The target is a lipocalin-like domain-containing protein from Pseudomonadota. The site is a surface of strands and their connecting loops, with a mix of nonpolar, polar and charged side chains.

Target sequence: MFFNTKPNPANFSRTLVGEWHADTLSGDVRGEITAIFNTDGSYMTRNQMEIRGVPADPVTQTGRYRVEAVDKHRFKLFTIDENGQPLSTTVRSFVDRNTMLNEVGRITFKRVEQAQQPLF

The starting design is a helical minibinder of 93 residues: MSRFDELERKLEELIRAMLKEMKSSSPKTAKRLRKLYDIAKDALKIVKRIKKRLEEFSDDVLDFDGDIIELAFNAYNLLKRMYQAIVEEEDEQ

A model of the two together, with the target as the first chain:
Amino acid sequence: MFFNTKPNPANFSRTLVGEWHADTLSGDVRGEITAIFNTDGSYMTRNQMEIRGVPADPVTQTGRYRVEAVDKHRFKLFTIDENGQPLSTTVRSFVDRNTMLNEVGRITFKRVEQAQQPLF
Amino acid sequence: MSRFDELERKLEELIRAMLKEMKSSSPKTAKRLRKLYDIAKDALKIVKRIKKRLEEFSDDVLDFDGDIIELAFNAYNLLKRMYQAIVEEEDEQ
């Protein structure tokens, strides 16, 4: 049983791999984000929104991602669409291996536990 | 122009439209519009807070925050559709 070492610049990209969920409840408005980062550099996000129980159509984005360390705690996450156009740049940090922050919007992502054993 | 600047402008435009419509609508419709107006005002506060937060980051942080901006536009689009539906119901009566 390995102690869950806090992520560092050498492993930010590896730590990011997997599935993440965020739930941003604010009064009458609720947002949900699912984000999947694959080892091959591909990603997918799915955003769902509802206002007073009325759902919007979900929005899905796919493309490529890249990680660039900013300092010992933070990294930039770049996402690029299938045509090579920039989609986003966000600043993120890991609270631990299972908790990631989007520092710009202060959105907290929790790792979704897989039914299977970790691939490592 | 950043996507957050665009969104702020769209929300302000929607809020102004709601205020104008509330003045010319039946009391029932005005009450329904007031609920959406309050939500839109809260959304605008959030957008302004995020824009201010973006100023705390380096110049190479893009205006396109995929998590936040997509949620925010999705919320705006839903608010706009709900507003339009209420107005259309009033016009049909």
């Amino acid at each position: 049983m390995f102690f869950n070492t806090k992520p560092n610049p050498a492993n930010f990209s590896r730590t990011l791999v997997g599935e993440w969920h965020a739930d941003t409840l604010s009064g009458d408005v609720r947002g949900e984000i699912t984000a999947i980062f694959n080892t091959d550099g591909s990603y997918m996000t799915r955003n769902q929104m509802e206002i007073r129980g009325v759902p919007a159509d979900p929005v899905t984005q796919t493309g490529r991602y890249r990680v660039e360390a900013v300092d010992k705690h933070r990294f930039k996450l770049f996402t690029i669409d299938e045509n090579g156009q920039p989609l986003s740049t966000t600043v993120r940090s890991f609270v631990d291996r299972n908790t990631m922050l989007n520092e710009v919007g202060r959105i907290t992502f929790k790792r979704v536990e897989q039914a299977q054993q970790p691939l490592f | 122009m950043s996507r957050f600047d665009e969104l702020e402008r769209k929300l302000e435009e929607l809020i102004r439209a709601m205020l104008k419509e509330m003045k010319s609508s039946s009391p029932k419709t005005a009450k329904r519009l007031r609920k959406l107006y309050d939500i839109a005002k809260d959304a605008l506060k959030i957008v302004k807070r995020i824009k201010k937060r973006l100023e705390e980051f380096s110049d190479d942080v893009l205006d396109f925050d995929g998590d936040i901006i997509e949620l925010a536009f999705n919320a705006y689009n839903l608010l706009k559709r709900m507003y339009q539906a209420i107005v259309e119901e009033e016009d049909e009566q």

All structures and outcomes here are computed predictions, with no binding measurements behind them. Each variant is compared with the template, the best design so far, and every swap is in the binder.

Do I39S, F57W and L78M reduce how well the binder holds the target?

Result: Yes, the predicted hold is reduced. In the template, I39 on helix 2 rests against target D28 and R52, F57 against target V91, E103 and V104, and L78 on helix 3 against target E50, I51, V54 and A56. Three nonpolar contact points change at once, and the variant cannot be placed confidently, so the cause stays open.

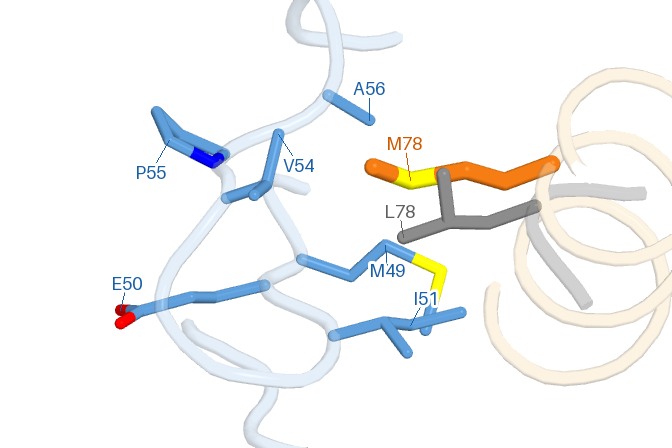
L78M near target E50, I51, V54 and A56, with the old side chain gray, the new one orange and target residues blue. The close-ups each come from a single predicted structure, whose polar contacts are dashed; the description keeps to bonds found in a majority of the models.

Would I39E and E70D hurt how the binder sticks?

Result: Yes, they are predicted to hurt badly. No reliable pose emerges. Glutamate puts a negative charge where I39 met target D28, which may repel it despite nearby target R52. Aspartate shortens the helix 3 side chain that reached target Q61.

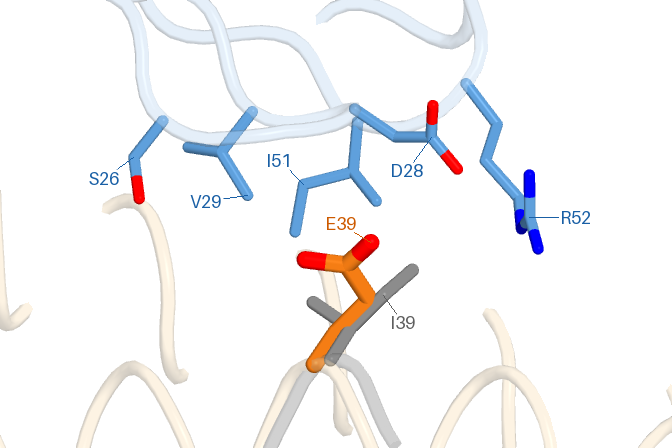
I39E near target D28, I51 and R52.

Does the E70R, L71E variant show enhanced affinity over the template?

Result: No, predicted affinity is comparable. R70 keeps the contact with target Q61 and adds a hydrogen bond to target T45. On helix 3, E71 still lies against target I33 and M49, loses target G31, and now hydrogen-bonds to target N47. These gains may be offset elsewhere, as binder D65 loses its bond to target N102.

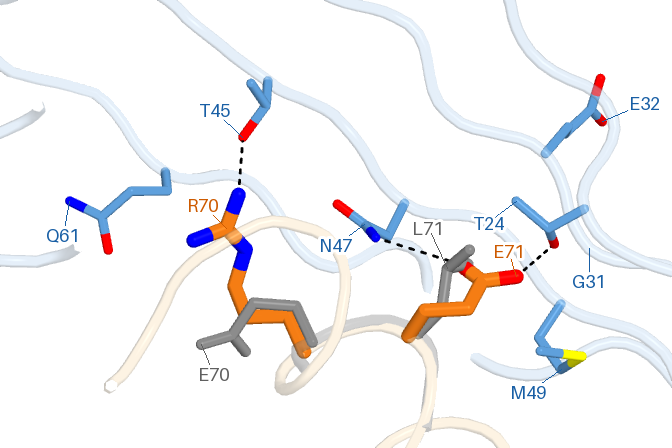
L71E and E70R near target T45, N47, M49 and Q61.

Do F57L and V61N make the binder stick better?

Result: No, predicted binding stays roughly where it was. Leucine only grazes target R74 and V104, giving up the ring's packing, while loop position 61 makes little contact before or after. The contacts do not explain why losing the ring costs so little.

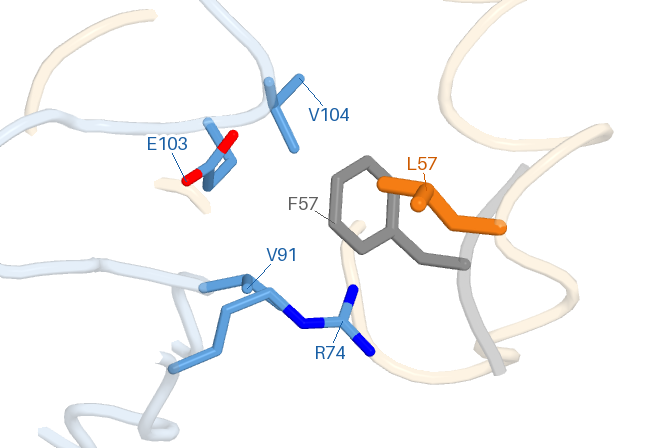
F57L near target R74, V91, E103 and V104.

Do G66Y and D67L loosen the binder's hold?

Result: Yes, the predicted hold is greatly reduced, and the pose is uncertain. Near the start of helix 3, D67 forms a salt bridge with target R92 and a hydrogen bond with target N102, and leucine can make neither. Tyrosine also adds bulk where glycine just skimmed the target, so either swap could contribute.

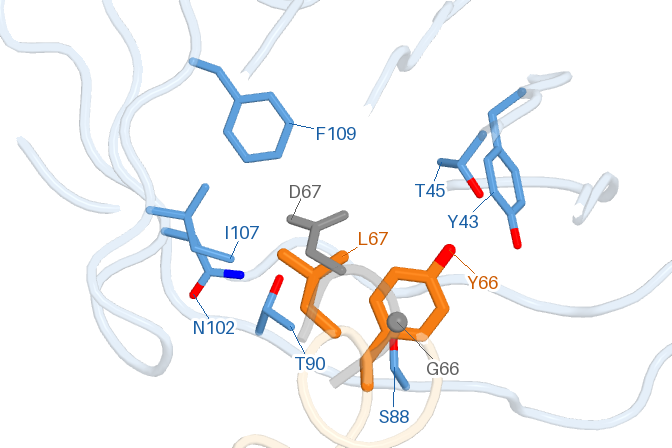
D67L and G66Y near target S88, T90, N102 and F109.

Would D63P, E70V and N74S hurt binding?

Result: No, they are predicted to help, and this variant becomes the template. V70 trades the glutamate's contact with target Q61 for packing on target N47 and V59, a plausible fit for a compact nonpolar group. On helix 3, S74 stays against target M49 but loses a hydrogen bond to the backbone of target D57. P63 brushes target P86 and L87 and may stiffen the binder's loop. The three swaps share the credit.

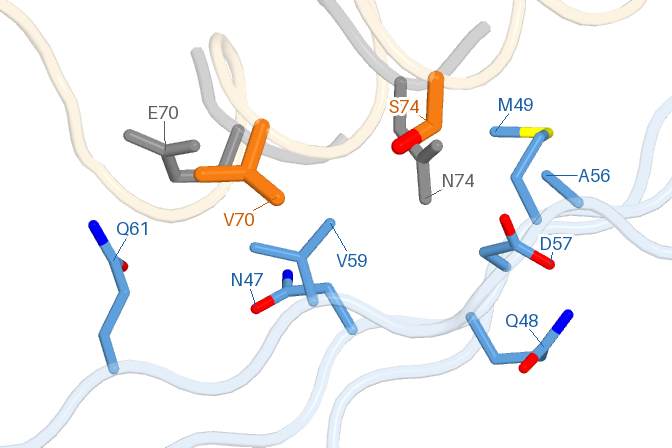
N74S and E70V near target N47, M49, D57 and V59.

Does the D60N, A75G, L79I variant have higher affinity than the template?

Result: No, predicted affinity is diminished. Glycine removes the methyl group that sat on target M49, and it tends to destabilize helices, making it a reasonable suspect. I79 meets target I51 as leucine did, and loop position 60 remains in only faint contact.

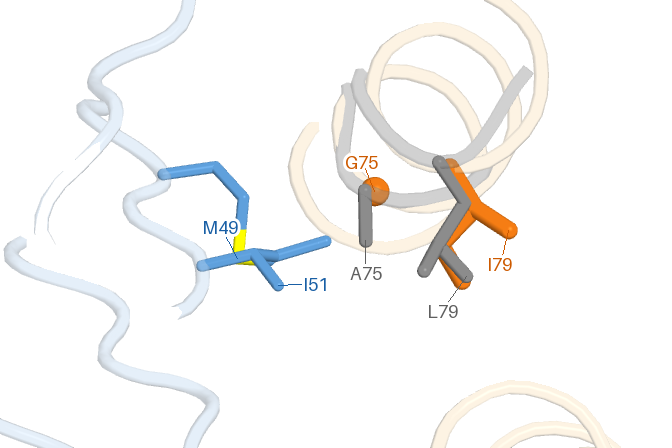
A75G and L79I near target M49 and I51.

Do D67E and L78F make the binder stick better?

Result: No, predicted binding is much worse. E67 keeps the links to target R92 and N102 and adds contact with target F109. F78 retains target I51 and V54 but loses target E50 and A56, while binder M82 comes off target I51. The rigid ring may fit this patch less well than leucine.

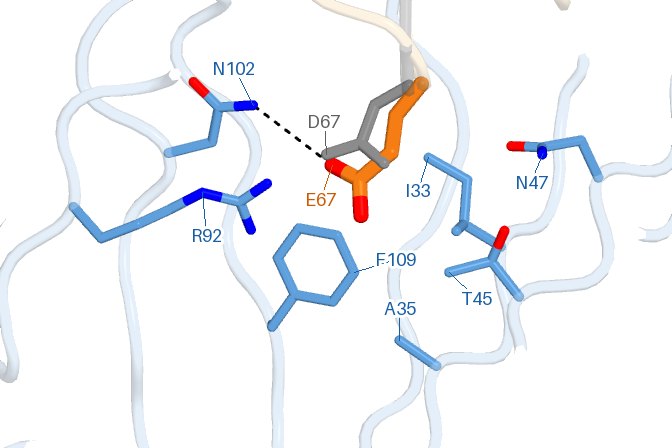
D67E near target I33, R92, N102 and F109.

Do K28A, R53E and F64L reduce the hold on the target?

Result: No, the predicted hold is about the same. On helix 2, R53 hydrogen-bonds to the backbone of target E103 and V104 but sits near the like charge of target R106. E53 removes that pairing and bonds to the backbone of target G105 instead. In the loop, L64 packs on target L87 and S88 and makes a backbone hydrogen bond with target T89, while binder I68 exchanges target V104 and G105 for I107. Gains and losses may cancel. Position 28 has no lasting contact.

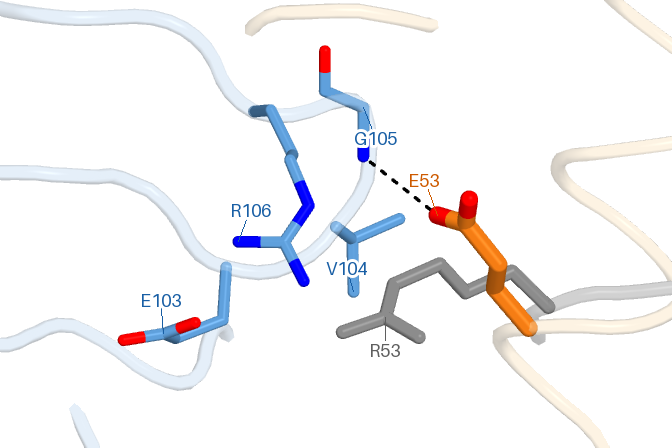
R53E near target E103, V104, G105 and R106.

Would D60W, V70T and M82F hurt how the binder sticks?

Result: Yes, they are predicted to hurt. Tryptophan gains packing on the target's V70, R74 and K76, and F82 on helix 3 adds target V54 to its contact with target I51. Binder T70 keeps the same neighbors, target N47 and V59, though it is more polar than valine. These contacts do not account for the decline.

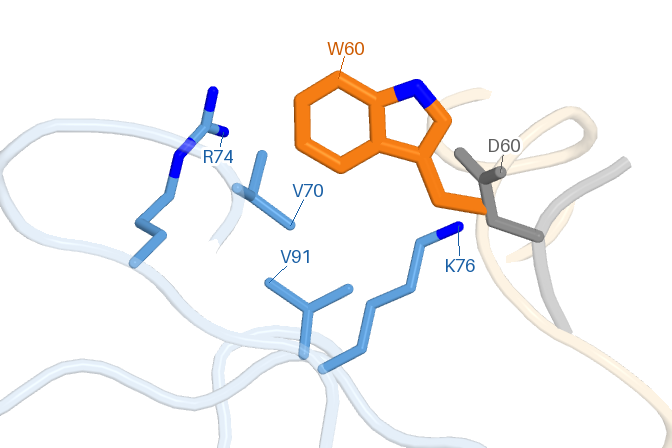
D60W near target V70, R74 and K76.

Does the R53T, D65S variant show enhanced affinity?

Result: No, predicted affinity is diminished. Threonine loses the arginine's bonds to the target backbone and only grazes target V104. In the loop, serine no longer packs on target T90 as D65 did. Both shorter side chains may simply lack the reach.

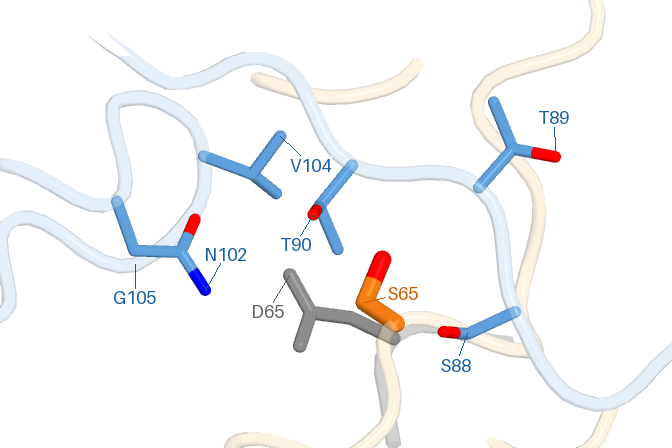
D65S near target S88, T90 and N102.

Do K35Q, G66P and D67E improve binding?

Result: No, predicted binding is essentially level. On helix 2, Q35 replaces a positive charge near target R52 with a hydrogen bond to it. P66 settles against target S88, and E67 again preserves the links to target R92 and N102. Since D67E is tolerated here, L78F becomes the likelier cause of the large loss when those two were paired.

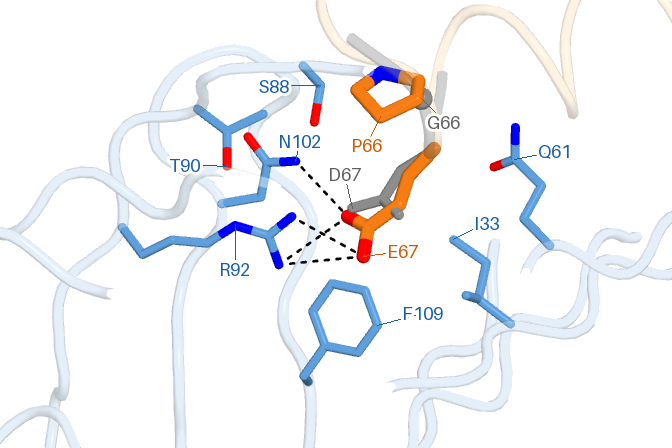
D67E and G66P near target S88, R92, N102 and F109.

Do V61I and S74M reduce how well the binder holds on?

Result: No, the predicted hold becomes firmer, and this variant is the new template. S74 touched only target M49, whereas methionine spreads across target N47, Q48, M49 and V59. Its long, flexible side chain seems suited to covering these strands. In the loop, I61 packs on target V91, where valine had only brushed target T89. Binder I39, F64 and L78 also gain contacts. Neither swap is tested alone.

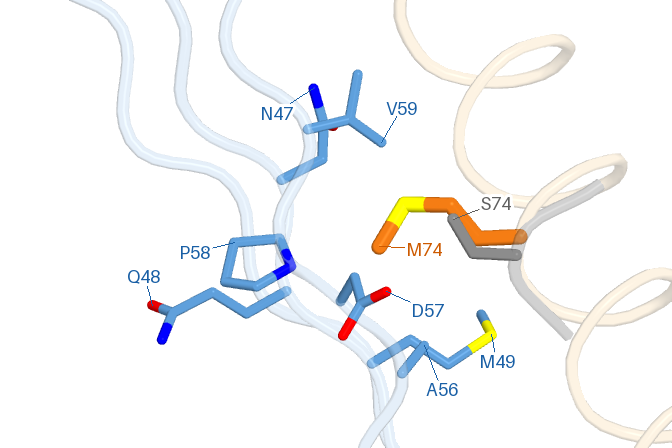
S74M near target N47, Q48, M49 and V59.

Would V70N and A75D hurt binding?

Result: Yes, the predicted harm is large, and no dependable pose is found. Asparagine brings a polar amide to valine's place beside target N47 and V59. Aspartate brings a charge to alanine's place against target M49, where shedding its surrounding water would probably be costly.

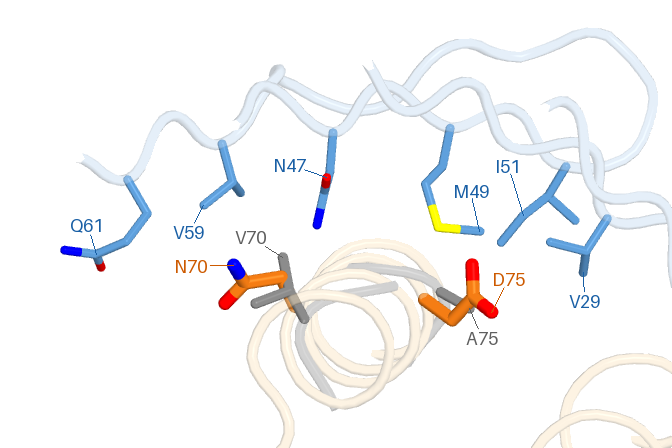
V70N and A75D near target N47, M49, I51 and V59.

Does the V70A, L78R variant have higher affinity than the template?

Result: No, predicted affinity is sharply diminished, with the binder's placement unresolved. Alanine offers less surface to target N47 and V59. Arginine introduces a long, charged side chain where L78 lay among target E50, I51, V54, P55 and A56, a mostly nonpolar patch that is unlikely to suit it.

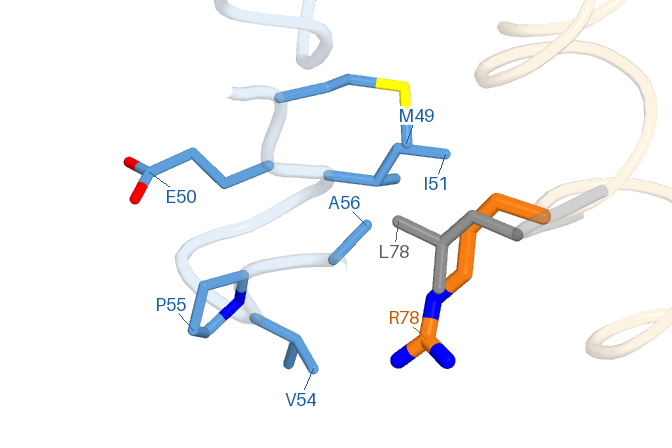
L78R near target I51, V54, P55 and A56.

Do R9I and G66E make the binder stick better?

Result: No, predicted binding stays about where it was. Position 9 on helix 1 makes no steady target contact with either residue. E66 rests on target S88, as proline did, suggesting room there for more than glycine but little reward.

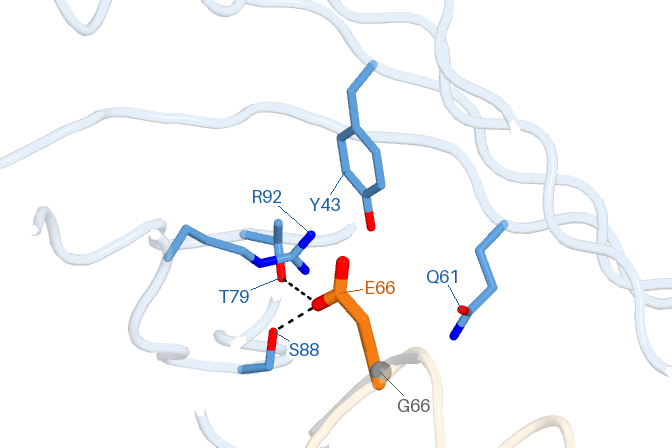
G66E near target Q61, S88 and R92.

Do K35R, F64Y and L71M loosen the hold?

Result: No, the predicted hold is much the same. R35 keeps a positive charge near target R52, and Y64 shifts the ring's contact from target S88 to L87. M71 adds target G31 and N47 to leucine's partners, target I33 and M49, without an evident overall benefit.

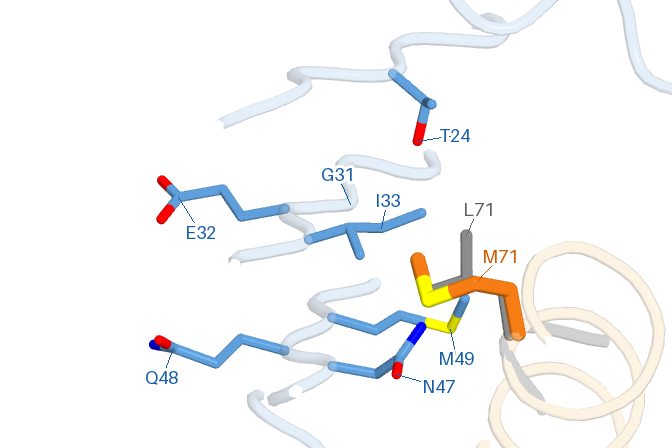
L71M near target G31, I33, N47 and M49.

Would R32E and F57L hurt how the binder sticks?

Result: No, they are predicted to have no real effect. On helix 2, E32 comes just within reach of target R52, where arginine had no steady contact. L57 again gives up the packing on target V91, E103 and V104, supporting the idea that this ring is dispensable.

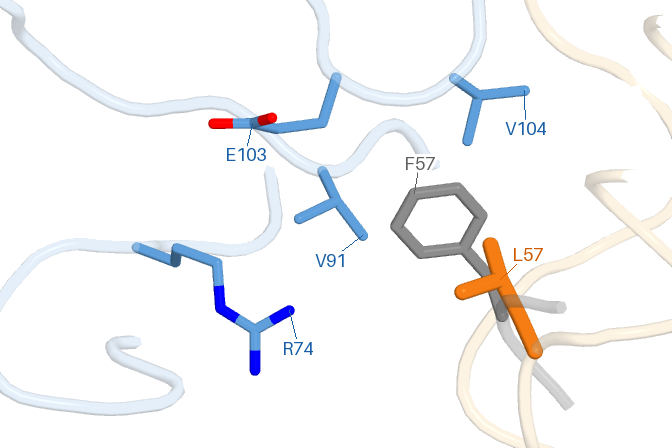
F57L near target V91, E103 and V104.

Does the R32E, M82L variant show enhanced affinity?

Result: No, predicted affinity is comparable. E32 now forms a salt bridge with target R52, and L82 keeps methionine's contacts with target I51 and V54. Meanwhile binder I39 loses target D28 and I51, and binder L78 loses target P55, which may offset the new charge pair.

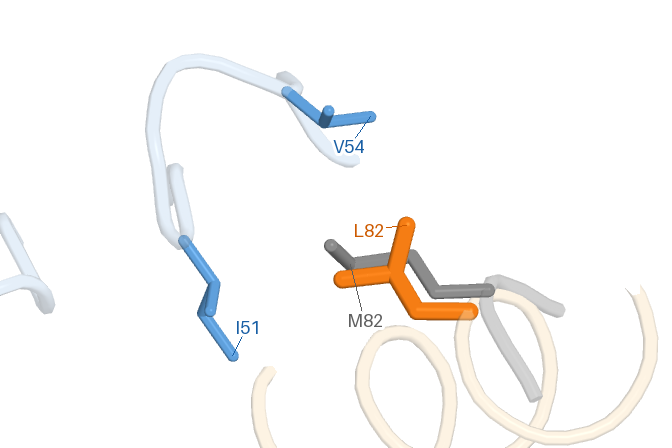
M82L near target I51 and V54.

The best design overall is the template reached with V61I and S74M. It differs from the start by V61I, D63P, E70V and N74M, is predicted to bind far better, and has a confidently modelled interface.

Final sequence: MSRFDELERKLEELIRAMLKEMKSSSPKTAKRLRKLYDIAKDALKIVKRIKKRLEEFSDDILPFDGDIIVLAFMAYNLLKRMYQAIVEEEDEQ

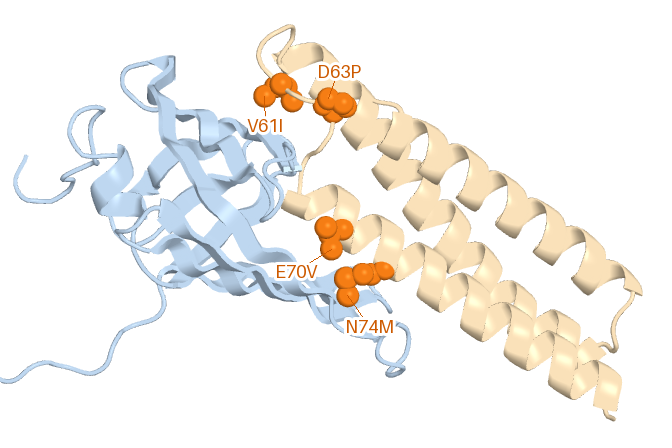
The whole final complex, with the target pale blue, the binder pale orange and side chains that differ from the start as orange spheres.

What does this target want from a binder? Because the swaps come in groups, advice on any single position is an inference. The predictions favor a nonpolar face on helix 3: compact V70 against target N47 and V59, long M74 across the neighboring strands, small A75 on target M49, and L78, L79 and M82 around target I51. They also favor an acidic residue at binder position 67, aspartate or glutamate, to engage target R92 and N102. Further support appears to come from binder I39 beside target D28, I51 and R52, I61 on target V91, D65 by target T90, and a side chain at 53 long enough to bond with the target backbone. Binder P63 is worth retaining as part of a favorable group.

Binder positions 35, 57, 64 and 71 accept the alternatives tried, and 66 accepts proline or glutamate, all without predicted gain. The predictions argue against replacing binder L78, putting serine or glutamate at 39, putting glycine or aspartate at 75, exchanging V70 for alanine or a small polar residue, or removing the acid at 67. Additional contacts or a new salt bridge do not necessarily improve predicted binding, especially when existing nonpolar packing is lost along the way.